Nanobody design against an Eggerthellaceae endonuclease domain

The target was an endonuclease domain-containing protein from Eggerthellaceae, possibly just one domain of it. The site was mostly helical, mixing aromatic side chains with charged and polar ones.

Target sequence: MEKTHRQIMSERAKRLRKEMTRQERKLWYQFLCSYEFPFVTQKVMGNYILDFYCRRLHLSIELDGSQHYEPRGLAYDRVRTTYLECQGIKELRFSNREVDQEFEGVCEVIHREAQSRRPDVMQFQLDFSKLINRS

Starting nanobody: EVQLVESGGGTVQPGGSLRLSCEVSGTLSFNPKIGWDRQAPGKQRELVATIRTFGKPNYADSVKGRFAISRDKDKNTVYLEMNNLKPEDTAVYYCDVKQRDDDDFEEEHSWGQGTQVTVSS

Folding the sequences together gives this model.
Amino acid sequence: MEKTHRQIMSERAKRLRKEMTRQERKLWYQFLCSYEFPFVTQKVMGNYILDFYCRRLHLSIELDGSQHYEPRGLAYDRVRTTYLECQGIKELRFSNREVDQEFEGVCEVIHREAQSRRPDVMQFQLDFSKLINRS
Amino acid sequence: EVQLVESGGGTVQPGGSLRLSCEVSGTLSFNPKIGWDRQAPGKQRELVATIRTFGKPNYADSVKGRFAISRDKDKNTVYLEMNNLKPEDTAVYYCDVKQRDDDDFEEEHSWGQGTQVTVSS
């Protein structure tokens, strides 16, 4: 029997969670899993698997040293980026070296972006924009 | 491996204020959850307030707006400012740390010996 695309992607995501790199485990266990807003690991999104994703913040975090099932080239990266942008998802990228050697800085960047994307902050900015546009 | 020493407890009139301190020594992970629980006689231990390196403090509903938790990272000390104290705040207050070991990521949870807070009319 032939597996569906959804089954293939689900199986891939499960394997990636089981085989997370040292840097993925460090970022997850020491920061993201206990963060104020809920992140998930290896989120299937269309044809892509996101390393870490928070739906409430529309925020994805990608580590460049993570394992991939697809070869990554310029065309693949462009299509992936376009897809995420169309979904309104911001992506932050970090290297394994940054996670290993600049971990506090990595977490500070993620935290700053997450706080700017809080639902109450986003609602305030929308309301302020409407106020300014009234004439 | 983590040692916690609470101080600042005492007896105060209703409406009064106290400041609890928790000195934390030993090996802290990158983003520990440090906080205060309390236990009144004959009651279950309840969460009062927590703080992490990143994010806003969390409070039990019963203390929200009256208590404030803060951390001095340079001194590894966590404070609980308790204002407008009520008799129902009478309890032993425990500092605790929840964290994950940096090597195997196993959860660790440590408590102090507690400090008594008494609010008497």

Structures and outcomes alike were computed, not measured: every effect on binding reflects how a predicted interface scored. Numbering runs sequentially along each chain, not by an antibody scheme. All mutations were made in the binder, and the parent is the best design up to that point.

1. S29Y/F30V changed two CDR1 residues: S29 grazed target Q30, while F30 lay against target F103, E104 and C107. The design scored above the start and became the parent. Both new side chains packed against target Q30, valine kept the phenylalanine's partners, and binder N31 met target F31. Broader CDR1 packing probably helped, though neither mutation was tested alone.

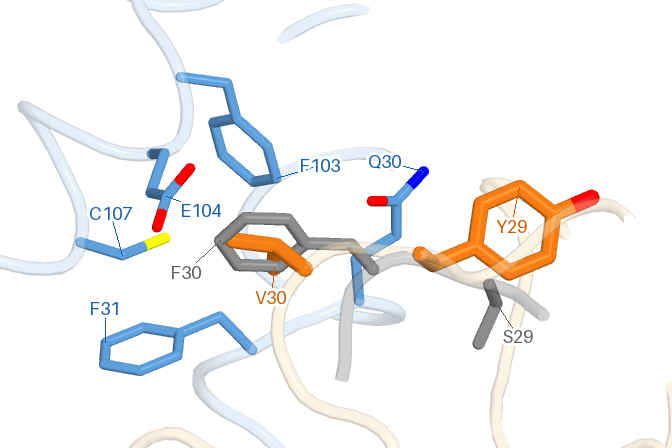
S29Y/F30V near target Q30, F103, E104 and C107, with old side chains gray, new ones orange and target residues blue. Here and below, any dashes link polar atoms that lie close in one sampled model; the text counts only contacts that most of the models share.

2. In F54D/D101E, the CDR2 residue F54 had rested on target F31, C107, E108 and H111, and D101 in CDR3 had only brushed target Y29 and Q30. This design scored far below the parent, with no reliable pose. A carboxylate on a partly hydrophobic patch beside a glutamate is a plausible cause, but the two effects could not be separated.

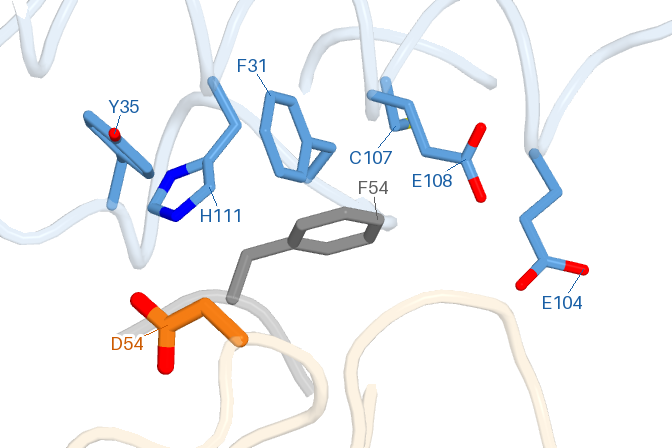
F54D laid onto the parent's pose, near target F31, C107, E108 and H111.

3. F54N/D102Y replaced the same ring along with D102, which touched target K26 and hydrogen-bonded to target Q30. The score fell far below the parent's, and the binder could not be placed with confidence. Asparagine offers little nonpolar surface and tyrosine removes a charge near basic residues; either could have mattered.

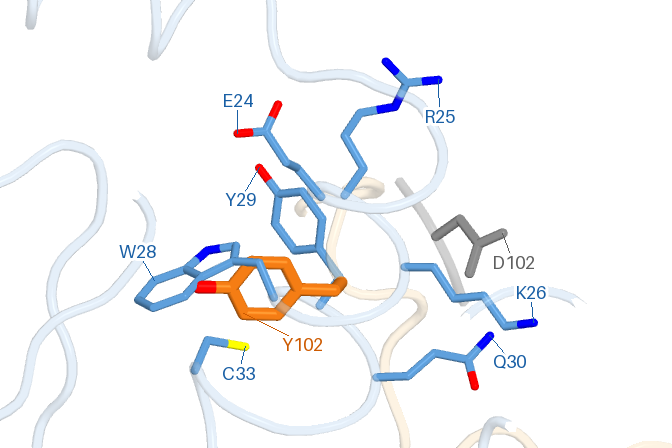
D102Y laid onto the parent's pose, near target R25, K26, Y29 and Q30.

4. F54L/D102S put different side chains at those two contact points. It scored below the parent. Leucine still reached target F31, C107 and H111 but not E108, serine scarcely met target Q30, and the salt bridge from binder K73 to target E104 disappeared. The surviving pose suggested that a hydrophobic residue could partly stand in for F54.

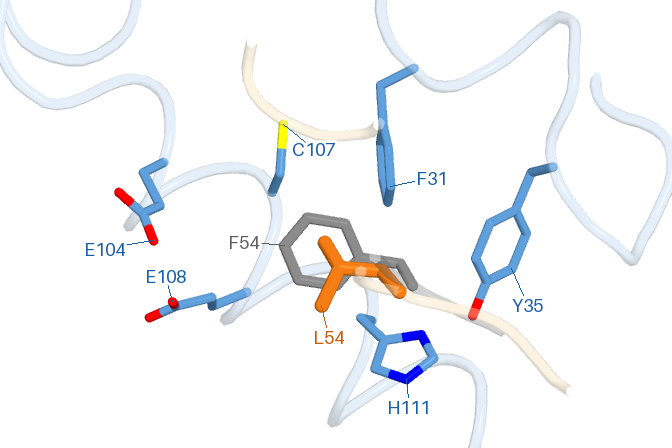
F54L beside target F31, C107, E108 and H111.

5. G55→W added a bulky ring where glycine had made only glancing contact with target H111. The result scored far below the parent. Tryptophan packed against target S34 and Y35, but binder R52 lost its hydrogen bond to S34 and binder V30 left target Q30. The ring may have displaced its neighbors, or CDR2 may have needed glycine's backbone freedom.

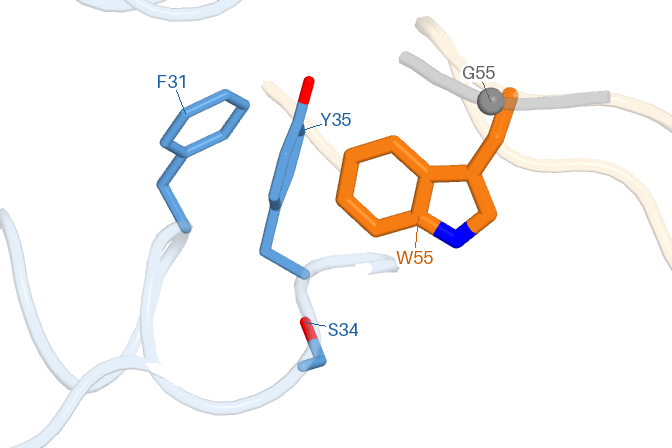
G55→W beside target F31, S34 and Y35.

6. R52E/R100Y removed two arginines, the first hydrogen-bonded to target S34 and the second lying against target Y29. Scoring above the parent, this design replaced it. E52 kept the bond to S34, and Y100 packed on target Y29 while making a backbone hydrogen bond to target Q30. Binder D101 also gained a backbone bond to Q30, and binder D102 a backbone bond and salt bridge to target R22. CDR3 appeared better seated, perhaps because a neutral ring suited this basic helix.

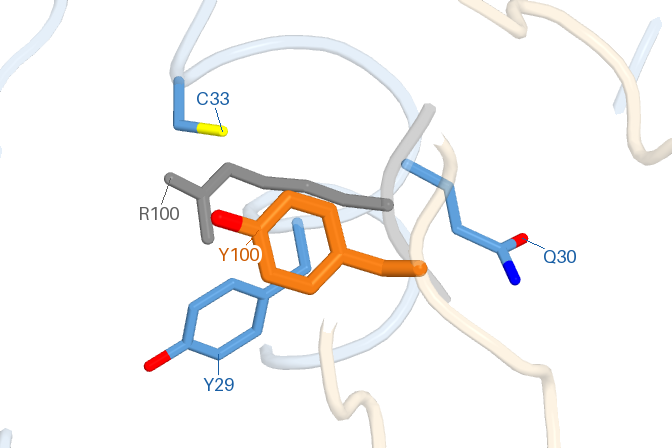
R100→Y beside target Y29, Q30 and C33.

7. D103→P altered a CDR3 residue with no consistent target contact. It scored about level with the parent and was not carried forward. Proline just grazed target R25, while binder D101 and D102 lost hydrogen bonds to target Q30 and R22. The contacts did not explain why the score held.

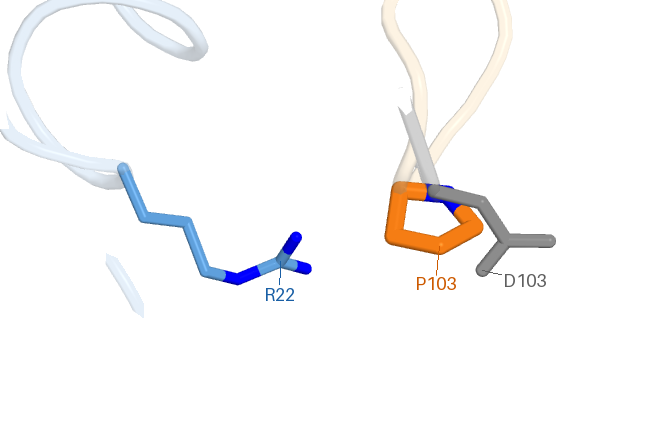
D103→P near target R22.

8. E52M/F105I changed the hydrogen-bond partner of target S34 and a CDR3 ring that spanned target R22, R25, K26, Y29 and Q30. The pair scored far below the parent. Methionine only packed against S34, isoleucine reached only target Y29, and binder D102 lost its bonds to R22. Either the missing hydrogen bond or the reduced packing could have been responsible.

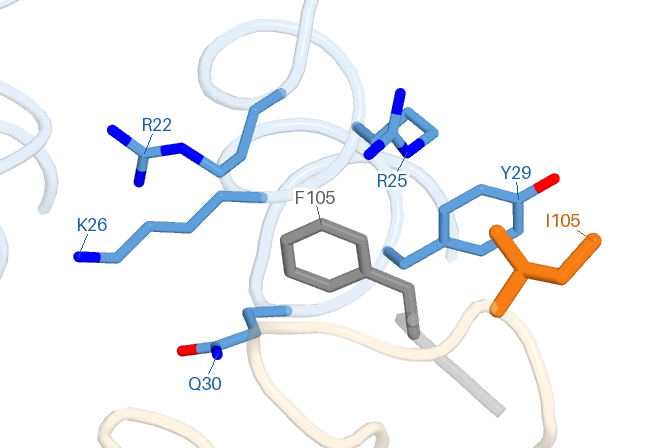
F105→I beside target R22, R25, K26, Y29 and Q30.

9. E52→R restored the original residue where glutamate had hydrogen-bonded to target S34. The design scored above the parent and took its place. Arginine made the same bond, so the contacts gave no clear reason. The new parent differed from design 1 only by R100→Y, which identified that mutation as the source of design 6's gain.

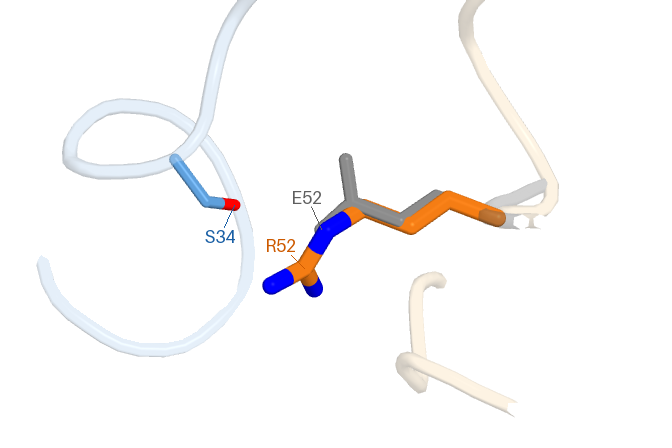
E52→R beside target S34.

10. F105→I, now alone, replaced the ring lying across the target helix from R22 to Q30. Its score was far below the parent's. Isoleucine held only target Y29, binder D102 lost its bonds to target R22, and binder Y100 lost its backbone bond to target Q30. This mutation could therefore account for design 8. A flat ring probably covers the long arginine and lysine side chains better than a short, branched group.

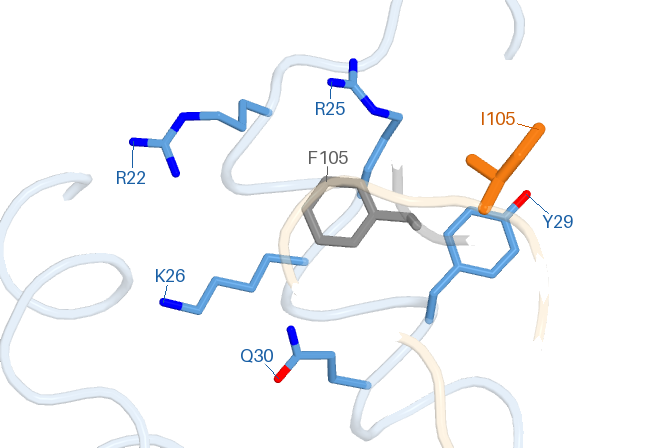
F105→I on its own, near target R22, R25, K26, Y29 and Q30.

11. F105→Y added a hydroxyl to that same broadly packed ring. The design scored below the parent. Tyrosine retained target R25 and Y29, but binder D102 lost its bonds to target R22 and Q30. Keeping a ring seemed to limit the damage, while the hydroxyl may have shifted the loop.

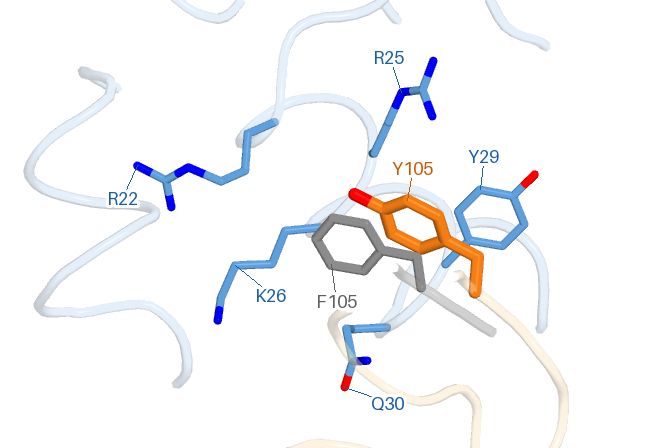
F105→Y beside target R22, R25, K26, Y29 and Q30.

12. F54K/D103E exchanged the ring on the target's F31, C107, E108 and H111 patch and an aspartate that brushed target R22. It scored far below the parent and gave no dependable pose. Lysine was the likelier cause, since position 103 had tolerated proline and every design with a polar residue at 54 had lost its pose, though always alongside a second mutation.

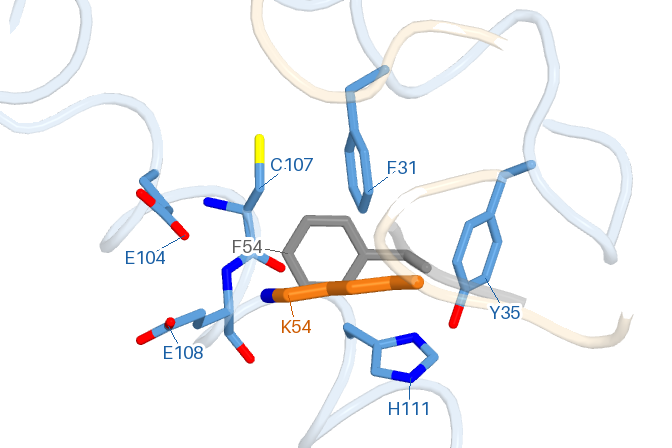
F54→K laid onto the parent's pose, near target F31, C107, E108 and H111.

13. N31W/F105S enlarged the residue touching target F31 and shrank the one spread over the target's R22 to Q30 helix. The score landed far below the parent's, and the pose was uncertain. Losing the F105 ring could have been enough, so the effect of tryptophan remained unknown.

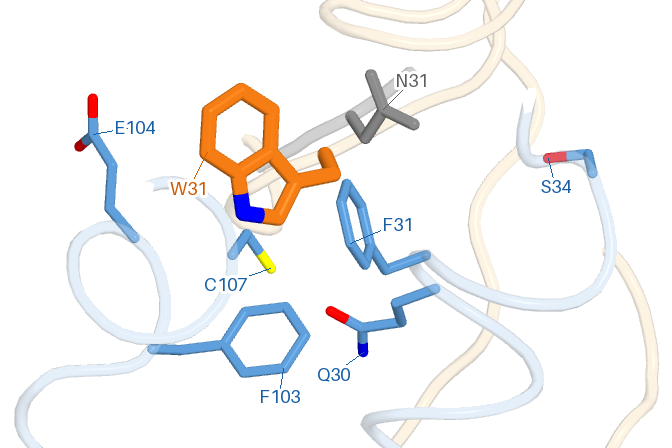
N31→W near target Q30, F31, S34 and F103.

14. Y29W/N31V changed the CDR1 residues resting on target Q30 and F31, respectively. This design scored far below the parent, with no trustworthy placement. A larger ring or a branched residue might have distorted CDR1, but neither was tested separately.

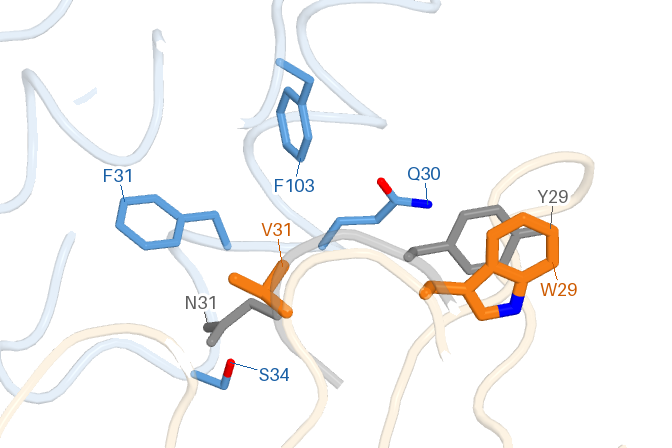
Y29W/N31V near target Q30, F31, S34 and F103.

15. V30L/D102G lengthened the valine on target F103, E104 and C107 and removed an aspartate that formed salt bridges with target R22 and K26 and hydrogen bonds with R22 and Q30. It scored below the parent. Leucine kept the valine's partners, although binder N31 left target F31, and glycine kept only the backbone bond to R22. The lost carboxylate was a reasonable, unproven explanation.

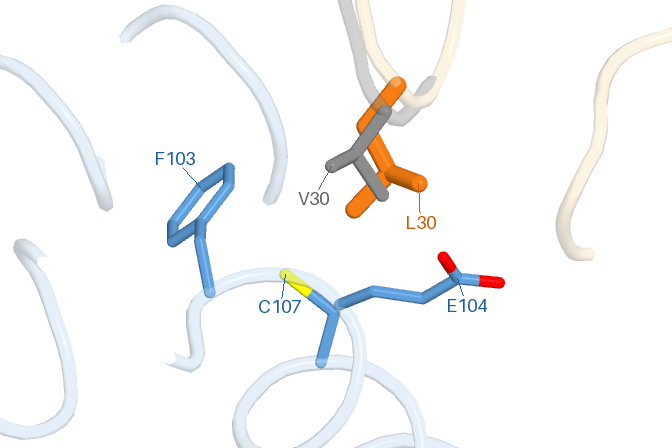
V30→L beside target F103, E104 and C107.

16. F105→P put proline in place of the ring covering target R22, R25, K26, Y29 and Q30. The design scored far below the parent. Proline touched only target Y29, and binder Y100, D101 and D102 all lost backbone hydrogen bonds to the helix. As with the other replacements, the losses extended to neighbors, suggesting that F105 held CDR3 in position.

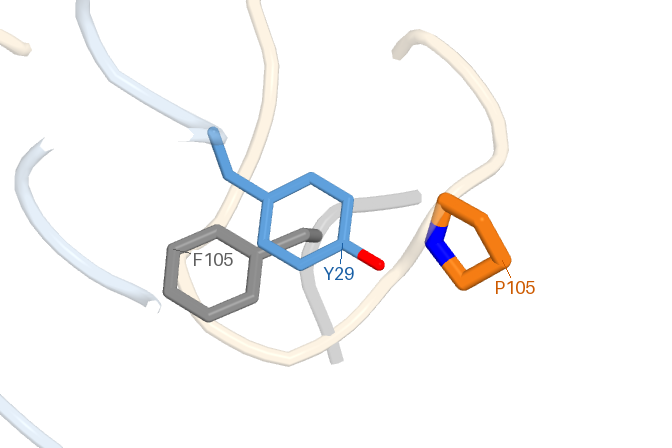
F105→P near target Y29, with the parent laid onto the new pose.

The best was design 9, which carried S29Y/F30V/R100Y, scored far above the start and had a confidently predicted interface.

Final nanobody: EVQLVESGGGTVQPGGSLRLSCEVSGTLYVNPKIGWDRQAPGKQRELVATIRTFGKPNYADSVKGRFAISRDKDKNTVYLEMNNLKPEDTAVYYCDVKQYDDDDFEEEHSWGQGTQVTVSS

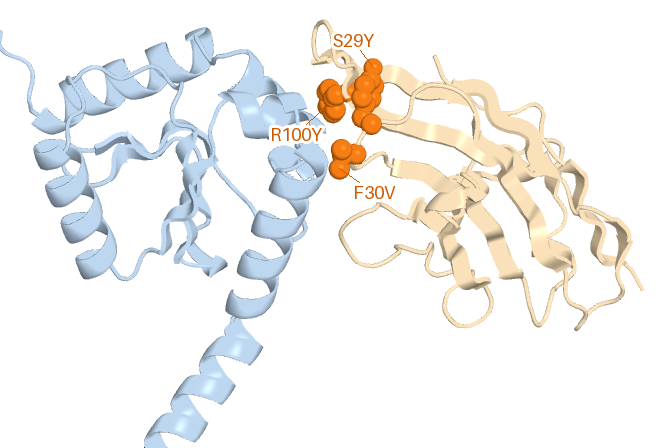
The final complex, with the target pale blue, the binder pale orange and side chains differing from the start as orange spheres.

For this target, the predictions favored two phenylalanine anchors on the binder: F105 across the target helix from R22 to Q30, and F54 on target F31, C107, E108 and H111. The evidence for F105 was more direct, since F54 was only changed in pairs. In CDR3, they favored tyrosine over arginine at 100, against target Y29, and probably aspartate at 102, facing target R22 and K26. In CDR1, the preferred combination was tyrosine at 29, a compact hydrophobic residue at 30 and asparagine at 31. Binder R52 was preferred over glutamate as the partner of target S34, and framework K73 paired with target E104.

The predictions argued against replacing F105 (even with tyrosine), putting polar or charged residues at binder position 54, or adding tryptophan's bulk at binder position 55.